# Tuning a nanobody against a glyoxalase-family enzyme

The target is a catechol 2,3-dioxygenase-like lactoylglutathione lyase family enzyme from Bacteroidota.

Target sequence: MQLNHINLVVTDVPAAIRLFEHHLGFTCIDNRRDVIAVLTGSNNFVVVLWSSALNKTDHVAYPENFHIGFYQDNKESVLALYEKLKSDQLTFDSEPRKMRNTFGFYFRFDSLLIEISVLPQSPLPD

Starting nanobody, numbered sequentially along the chain: DVQLQASGGGSVQAGGSLRLSCVASQNISIFAWVGWYRQVPGSQRERVALIVSDLIEYAGSVEGRFTISRDNAKNSIYLQMNNLKPEDSAVYYCRAARIQSYWGQGTQVTVSS

Computed backbone of the complex, before any changes:
Amino acid sequence: MQLNHINLVVTDVPAAIRLFEHHLGFTCIDNRRDVIAVLTGSNNFVVVLWSSALNKTDHVAYPENFHIGFYQDNKESVLALYEKLKSDQLTFDSEPRKMRNTFGFYFRFDSLLIEISVLPQSPLPD
Amino acid sequence: DVQLQASGGGSVQAGGSLRLSCVASQNISIFAWVGWYRQVPGSQRERVALIVSDLIEYAGSVEGRFTISRDNAKNSIYLQMNNLKPEDSAVYYCRAARIQSYWGQGTQVTVSS
């Protein structure tokens, strides 16, 4: 059994498509009137973007600490992505830093928290 | 950042009309979608009308009576409300979305029997 898709509710589907395509390695394969978009990433993982405009009532934010994560191969890749994202007027929780057994940072797209970090390895000596 | 100023509310008799306006501090063409919501005390804010791309949607209770529109030259979003009923009485909020949502301060609509 593989986790092979997720559905993410976002306020601005076109802006989310640009984020995922330009920075997160996805390709949008279907966009239905900017309210539902289907994106594919590495290993054919699927992200569905669902506009909060389709909700009948006021939007409810994601639960505290809910997030999605993208592992990078090394610190250099994490730092390079951080610099690219800074130019896009996103909100960052911090600069890239050591986090438990990894290195990375978090940023927000609307209420969605996204982690970019180095793939954790076995515990380091020390 | 983005500010929305709602206006046009007031008191009318049943069967009357009102036109709500929402003026944005930025060019409204940048928003992914815009809409009008309404709220009565003790209830959740409910969607009344929506423009997303070329799609326009209305709540079933107002379809045929209300018309949402936008005027990019005036940075404005409108809600024309015709054949008003007492159950349409609420605070009406405009909403615009770009990355996140921005809300107007609300305008009261009161419809008398």
């Amino acid at each position: 059994m593989q986790l092979n898709h997720i559905n993410l509710v976002v306020t601005d589907v076109p802006a989310a498509i640009r984020l995922f395509e330009h920075h997160l390695g996805f390709t949008c394969i279907d966009n239905r009137r900017d309210v539902i978009a289907v994106l594919t990433g590495s290993n054919n993982f699927v992200v569905v973007l669902w506009s909060s405009a389709l909700n009948k009532t006021d939007h409810v934010a994601y639960p505290e600490n809910f997030h999605i994560g993208f592992y990078q191969d090394n610190k250099e890749s994490v730092l390079a992505l951080y610099e690219k994202l800074k130019s896009d007027q996103l909100t960052f929780d911090s600069e890239p830093r050591k986090m438990r057994n990894t290195f990375g940072f978090y940023f927000r797209f609307d209420s969605l928290l996204i982690e970019i970090s180095v793939l954790p390895q076995s515990p380091l000596p020390d | 950042d983005v500010q929305l100023q709602a206006s046009g509310g007031g008191s009318v008799q049943a069967g009357g009309s009102l036109r709500l306006s929402c003026v944005a501090s930025q060019n409204i063409s940048i928003f992914a979608w815009v809409g009008w919501y309404r709220q009565v005390p003790g209830s959740q804010r409910e969607r009344v009308a929506l423009i997303v791309s070329d799609l326009i949607e209305y709540a079933g209770s107002v379809e045929g009576r209300f018309t949402i529109s936008r005027d990019n030259a005036k940075n404005s979003i409108y809600l024309q409300m015709n054949n008003l009923k007492p159950e349409d009485s609420a605070v009406y909020y405009c909403r615009a979305a770009r990355i996140q949502s921005y809300w107007g301060q609300g305008t009261q609509v009161t419809v008398s029997s």

All structures and outcomes here are computed predictions, and none comes from an experiment.

## Variant 1

What happens when the binder takes Ile30Thr, Ile99Leu and Gln100Gly together? Ile30, in CDR1, has no steady contact. In CDR3, Ile99 rests against target Phe109 and hydrogen-bonds through its backbone to target Asp12, while Gln100 grazes target Thr11 and Asp110.

Result: The combination is expected to hurt, so the starting design stays. No reliable binding pose emerges, and the contacts do not reveal which replacement is responsible.

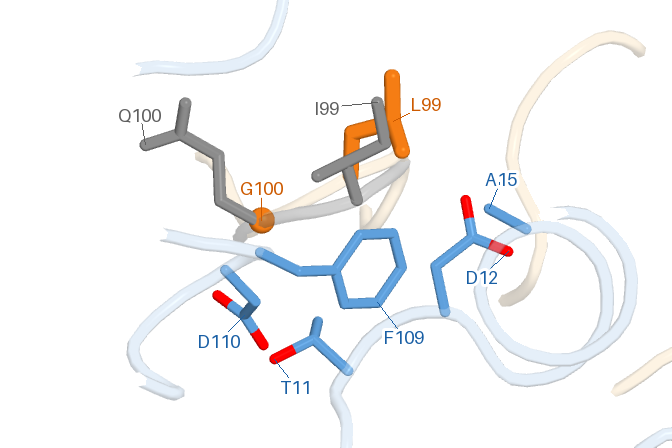
Ile99Leu and Gln100Gly near target Asp12, Phe109 and Asp110, with old side chains gray, new ones orange and target residues blue. Here and below, any dashes link polar atoms that lie close in one sampled model; the text counts only contacts that most of the models share.

## Variant 2

How does Gln100Gly fare alongside Leu50Ile and Val52Ile in CDR2? Binder Leu50 lies against target Ala53, and Val52 against Val35 on a target strand. Gln100 is only at the edge of the contact.

Result: This set is expected to help greatly. Ile50 now meets target Leu54, and Ile52 reaches target Asp34 as well as Val35. Binder Ser53 and Glu57 gain contacts with target Arg33 and Leu54 respectively, although binder Arg47 loses its hydrogen bond to the target's Ala53 backbone. Gly100 remains marginal.

The isoleucines probably fit these small hydrophobic patches more closely, but no replacement can be credited alone. All three carry forward as the best design so far.

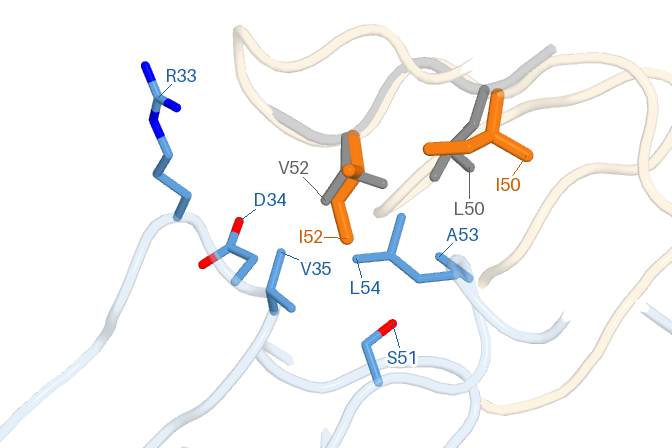
Val52Ile and Leu50Ile beside target Asp34, Val35, Ala53 and Leu54.

## Variant 3

What do Ile52Leu, Arg95Tyr and Ile99Pro do to the binder? Ile52 covers target Asp34 and Val35, and Arg95, in CDR3, brushes target Thr11, Ser52 and Asp58. Ile99 bonds to target Asp12 and now touches both Phe109 and Asp110.

Result: They are expected to hurt badly, leaving no dependable pose. Leucine branches farther from the backbone than isoleucine and may fit target Val35 poorly. Proline lacks an amide hydrogen and restricts the backbone, which could disturb the bond to target Asp12.

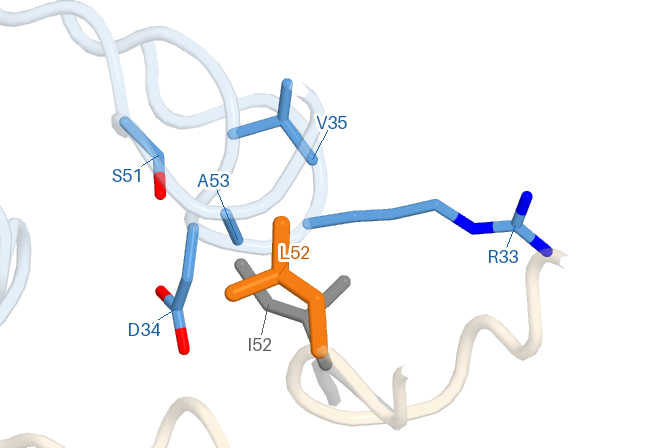
Ile52Leu near target Asp34 and Val35, with the designs superimposed.

## Variant 4

Where do Asp54Met, Arg95Lys and Gly100Gln lead? Binder Asp54, in CDR2, forms a salt bridge with target Arg33. Binder Arg95 and Gly100 make only glancing contacts.

Result: The changes are expected to hurt substantially, and the complex cannot be modelled with confidence. Lysine keeps the charge at 95, and glutamine restores the starting residue at 100. That makes methionine, which cannot form the salt bridge, a plausible suspect.

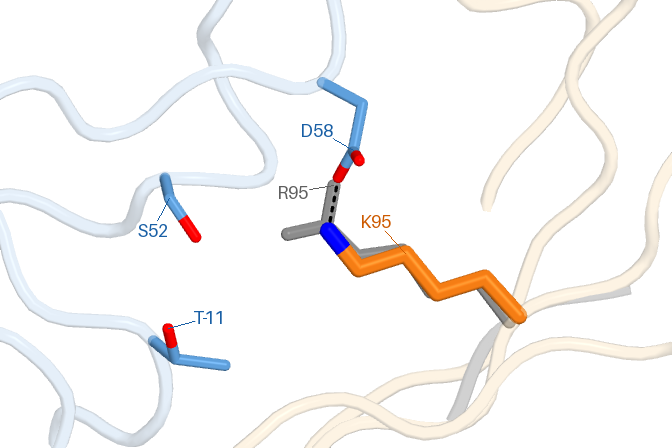
Arg95Lys near target Thr11, Ser52 and Asp58.

## Variant 5

What comes of pairing Ile28Val with Ile99Leu? Binder Ile28, in CDR1, has no lasting contact, while Ile99 engages target Asp12, Phe109 and Asp110.

Result: The pair is expected to make little difference, and the best design so far is unchanged. Val28 also stays off the target. Leu99 keeps the backbone bond to target Asp12 and the packing against Phe109, though not against Asp110. A hydrophobic side chain of the same size seems acceptable here, so leucine alone is unlikely to explain variant 1.

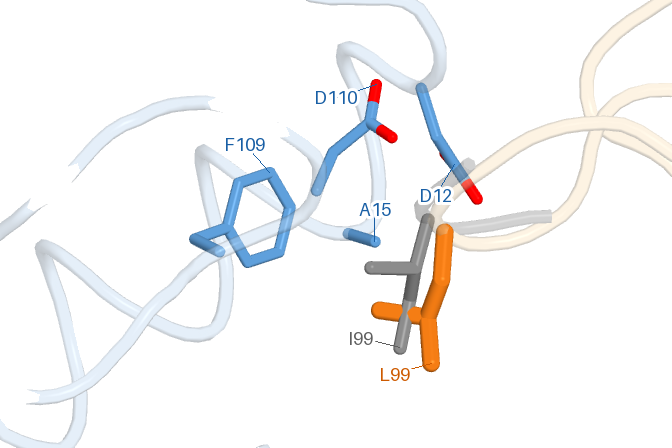
Ile99Leu among target Asp12, Ala15, Phe109 and Asp110.

## Variant 6

How does CDR2 respond to Ile50Thr and Asp54Lys? Binder Ile50 sits against Leu54 in a target loop, and binder Asp54 pairs with target Arg33.

Result: Both together are expected to hurt severely, with no convincing pose. Threonine keeps isoleucine's branching but offers less nonpolar surface, and lysine puts a positive charge near an arginine. Either could account for the loss.

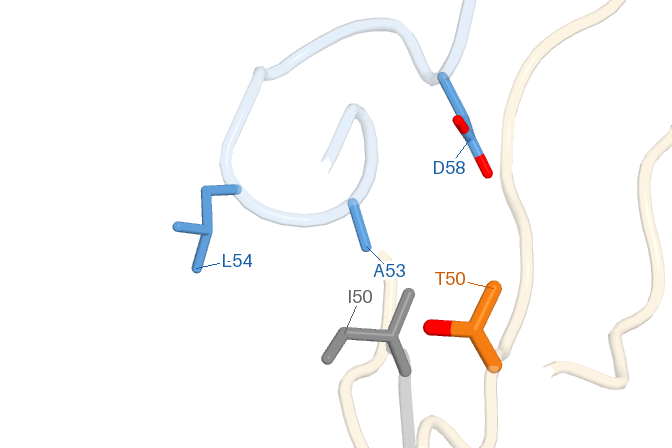
Ile50Thr near target Ala53, Leu54 and Asp58.

## Variant 7

What follows from Asp54Pro, Ala97Leu and Arg98Phe? Binder Asp54 supplies the salt bridge to target Arg33. In CDR3, Ala97 skims target Thr11 and Asp12, and Arg98 skims Asp12.

Result: Expect these to hurt a great deal, as the prediction settles on no clear pose. Proline removes the charge and constrains CDR2. The other two replacements bring bulky hydrophobic groups toward a polar target loop, which may suit them poorly.

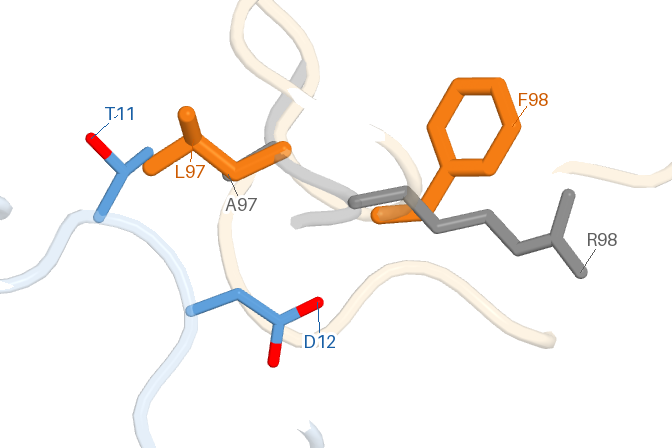
Ala97Leu and Arg98Phe by target Thr11 and Asp12, with the designs superimposed.

## Variant 8

What if one side chain grows and another shrinks, through Ala32Leu and Ile99Gly? Binder Ala32, in CDR1, nestles against target Asp12 and the helix residue Pro14. Binder Ile99 holds the neighbouring patch of target Asp12, Phe109 and Asp110.

Result: The trade is expected to hurt heavily, and the binder finds no well-defined placement. Leucine may be too large for alanine's space, while glycine leaves no side chain to cover target Phe109.

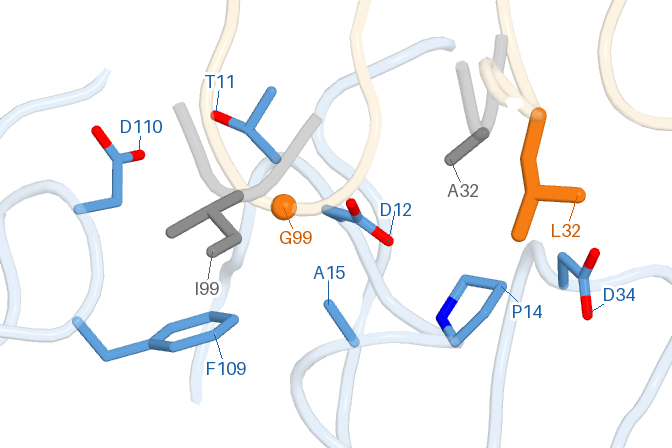
Ile99Gly and Ala32Leu near target Asp12, Pro14 and Phe109, with the designs superimposed.

## Variant 9

What is the effect of Ile50Asp with Glu57Val? Both original CDR2 residues lean on the target's Leu54.

Result: This pairing is expected to hurt sharply, and no trustworthy pose remains. Aspartate would press a charge against a hydrophobic side chain, where it is hard to solvate. Valine is nonpolar but may be too short to preserve glutamate's contact.

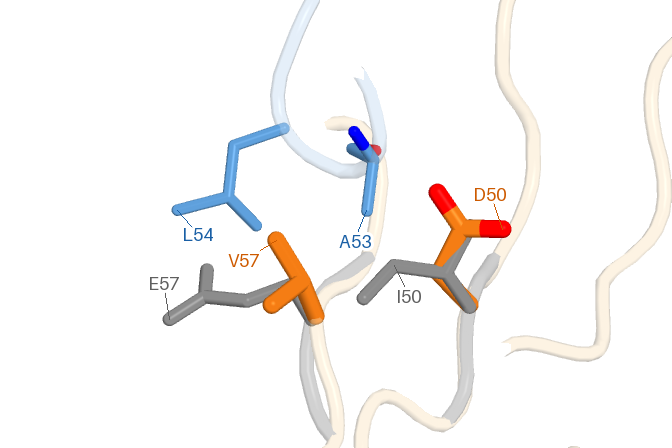
Glu57Val and Ile50Asp beside target Ala53 and Leu54, with the designs superimposed.

## Variant 10

How does CDR3 take Arg95Ser, Ala97Tyr and Ile99Phe? Binder Arg95 and Ala97 both lightly touch target Thr11, while Ile99 lies against target Phe109 and Asp110.

Result: The trio is expected to hurt considerably, leaving the pose uncertain. Two new aromatic rings may crowd the target loop at Thr11 and Asp12. Serine also removes a positive charge near target Asp58, so the causes cannot be separated.

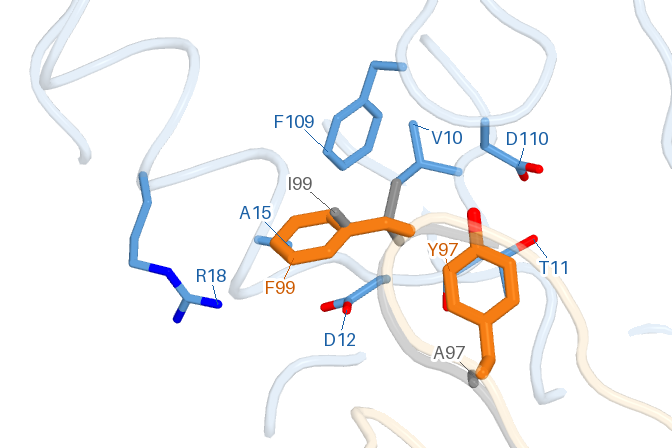
Ile99Phe and Ala97Tyr near target Thr11, Asp12 and Phe109, with the designs superimposed.

## Variant 11

What do Ile50Leu, Ile52Leu and Gly100Arg bring? Binder Ile50 contacts target Leu54, Ile52 contacts target Asp34 and Val35, and Gly100 just reaches target Thr11 and Asp110.

Result: The group is expected to hurt markedly, with no credible pose. Leu50 is compatible with the starting interface, so suspicion falls more on the long arginine or on Leu52, which also appears in variant 3. Shape may matter at 52 even when size is unchanged.

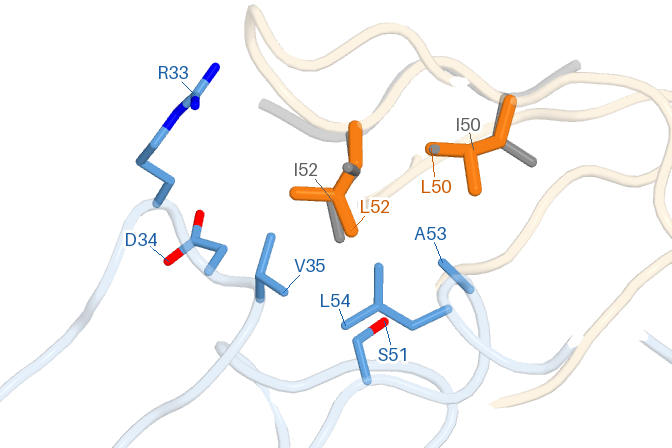
Ile52Leu and Ile50Leu near target Asp34, Val35 and Leu54.

## Variant 12

How do Ala32His and Ile99Met compare with the residues they replace? Binder Ala32 fits against target Asp12 and Pro14, and Ile99 against target Phe109 and Asp110.

Result: They are expected to hurt strongly, and the binder's position becomes unreliable. Histidine, like leucine earlier, may overfill the space at 32. Methionine is hydrophobic, but its longer, flexible chain may settle less well against target Phe109.

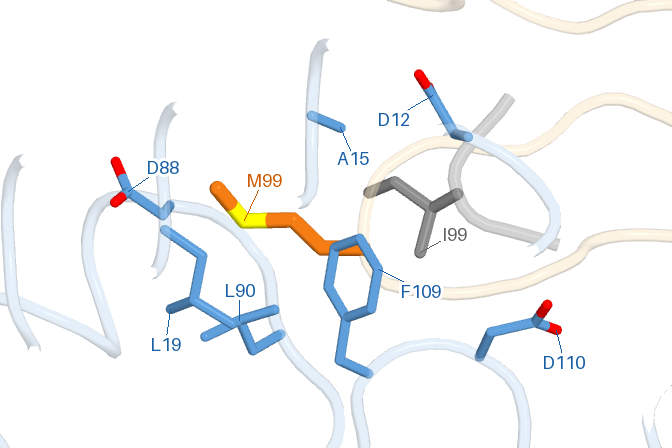
Ile99Met near target Asp12, Ala15, Phe109 and Asp110.

## Variant 13

What happens with Leu55Pro and Ile99Val? Binder Leu55, in CDR2, grazes target Arg33 and Val35. Ile99 provides CDR3's main contacts, including the one with target Phe109.

Result: These are expected to hurt by a wide margin, and no firm pose is found. Proline could distort CDR2 just beyond its contact residues, while valine, one carbon smaller than isoleucine, may fall short of target Phe109.

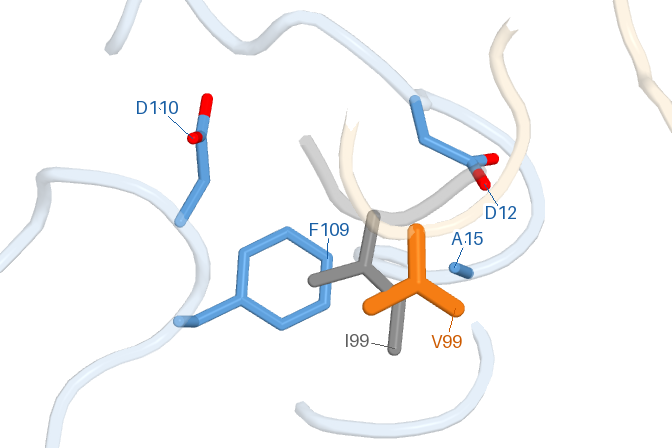
Ile99Val near target Asp12, Phe109 and Asp110, with the designs superimposed.

## Variant 14

What about three modest replacements, Leu55Ile, Ala97Gly and Gly100Ala? Binder Leu55 brushes target Arg33 and Val35, Ala97 brushes target Thr11 and Asp12, and Gly100 brushes target Thr11 and Asp110.

Result: Together they are expected to hurt a lot, leaving no reliable pose. Such light contacts do not explain the loss. Moving a glycine within CDR3 may change the shapes that loop can adopt.

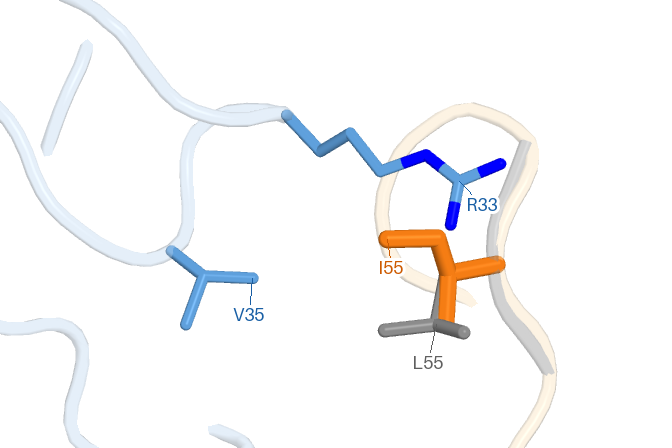
Leu55Ile beside target Arg33 and Val35, with the designs superimposed.

## Variant 15

How do two ring-bearing replacements, Arg98Tyr and Gly100His, affect CDR3? Binder Arg98 only skims target Asp12, and Gly100 is similarly peripheral at target Thr11 and Asp110.

Result: The two are expected to hurt greatly, and the binder adopts a different pose. Tyr98 hydrogen-bonds to target Asn7, bonds through its backbone to target Arg32, and lies against target Val48 and Trp50. His100 has no steady partner. The tyrosine's new contacts apparently do not compensate for leaving the earlier arrangement.

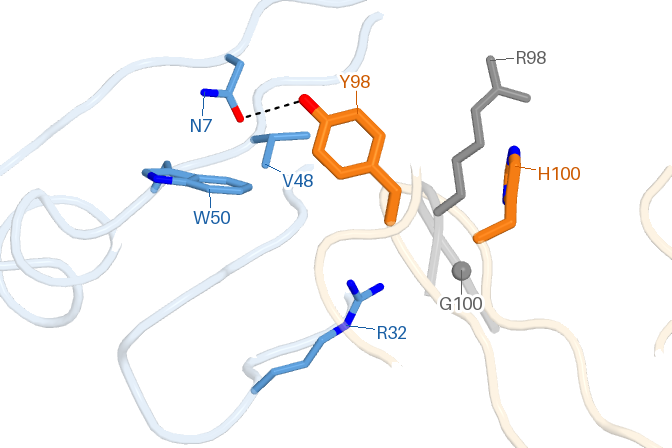
Arg98Tyr and Gly100His with target Asn7, Arg32, Val48 and Trp50, with the designs superimposed.

## Variant 16

What do Ile52His and Gly100Ala change? Binder Ile52 spans target Asp34 and Val35, while Gly100 sits at the rim near target Thr11 and Asp110.

Result: This combination is expected to hurt badly, and the pose is again poorly defined. A flat, polar ring probably matches target Val35 less well than a branched hydrocarbon. Ala100, shared with variant 14, may also contribute.

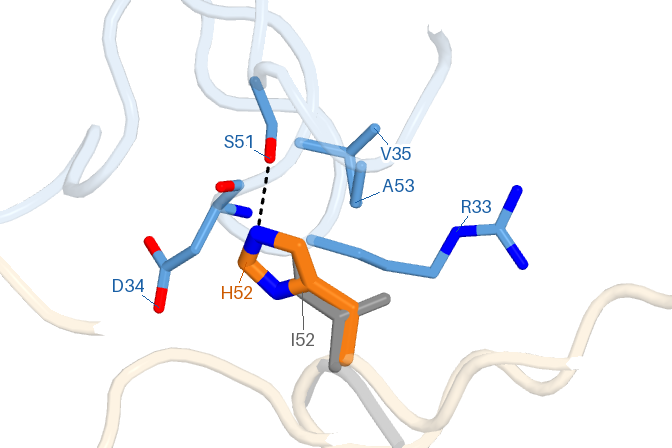
Ile52His near target Arg33, Asp34 and Val35.

## Variant 17

What happens when Ile28Val and Ile30Thr are combined in CDR1? Neither binder isoleucine has a steady contact with the target.

Result: The pair is expected to help, and both replacements enter the best design so far. Val28 and Thr30 make no lasting contacts themselves. However, binder Arg47, in the framework, now packs against target Leu54 and hydrogen-bonds to its backbone.

The effect is presumably indirect, perhaps through CDR1's shape, and the local contacts do not explain it. Thr30 also appears in variant 1, a reminder that a replacement cannot be judged apart from its companions.

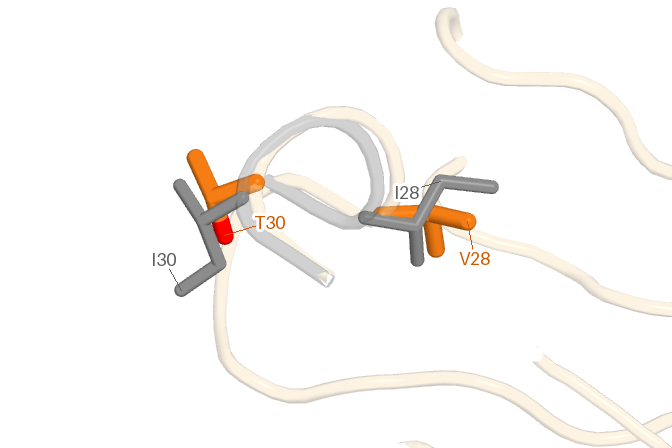
Ile28Val and Ile30Thr, with no target residue near enough to be drawn.

## Variant 18

How does the binder fare with Ile50Trp and Gly100Glu? Ile50 rests on target Leu54, and Gly100 lightly touches target Thr11 and Asp110.

Result: The replacements are expected to hurt severely and are not kept, with no convincing pose obtained. Tryptophan may be too bulky beside target Leu54, and glutamate could be repelled by target Asp110.

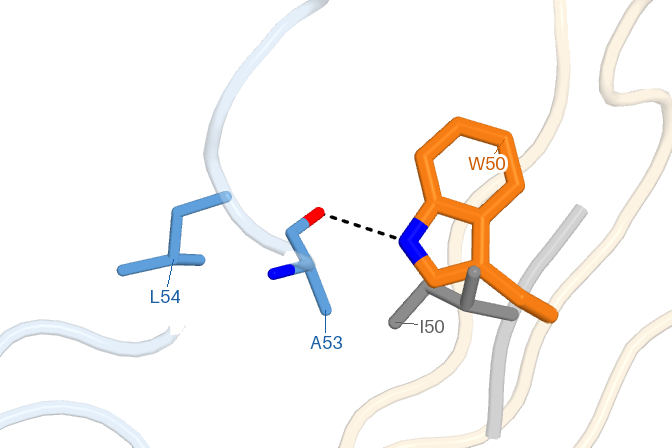
Ile50Trp beside target Ala53 and Leu54.

## The overall best design

Variant 17 is the best overall, carrying Ile28Val, Ile30Thr, Leu50Ile, Val52Ile and Gln100Gly. Its predicted binding is far better than the starting design's, and its interface is modelled with confidence.

Final sequence: DVQLQASGGGSVQAGGSLRLSCVASQNVSTFAWVGWYRQVPGSQRERVAIIISDLIEYAGSVEGRFTISRDNAKNSIYLQMNNLKPEDSAVYYCRAARIGSYWGQGTQVTVSS

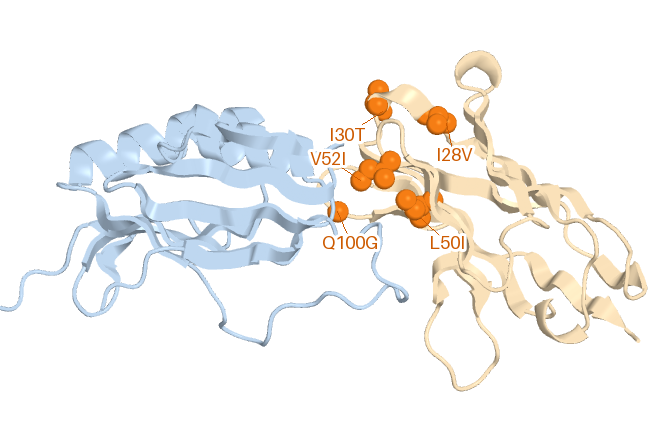
The final complex, with the target pale blue, the binder pale orange and side chains that differ from the start as orange spheres.

## What this target wants from a binder

The predictions favor medium-sized, branched hydrophobic side chains at three binder positions: isoleucine at 50 against target Leu54, isoleucine at 52 against target Asp34 and Val35, and isoleucine or leucine at 99 against target Phe109. The backbone at 99 should keep its bond to target Asp12. Nearby, a small Ala32 fits target Pro14, and Trp33 bonds to the target's Thr11 backbone while packing against Thr11 and Ala53.

The framework shares the load. Binder Arg47 hydrogen-bonds to the target backbone at Leu54, Asn55 and Lys56. Binder Tyr37, Arg45 and Trp103 surround target Asp58, and Gln44 meets target Thr57 and His59. Away from the interface, the predictions favor Val28 with Thr30.

Binder Asp54 seems worth keeping, since every variant replacing it fares much worse, although its salt bridge to target Arg33 is not among the final design's main contacts. Binder Ser53 does touch that arginine, and Glu57 adds packing against target Leu54.

The predictions disfavor polar or very bulky residues at 50, leucine or histidine at 52, larger side chains at 32, prolines in CDR2 or CDR3, and aromatic additions to CDR3. Even lightly touching positions such as 55, 95, 97, 98 and 100 deserve care. Every variant combines replacements, so each of these preferences remains an inference.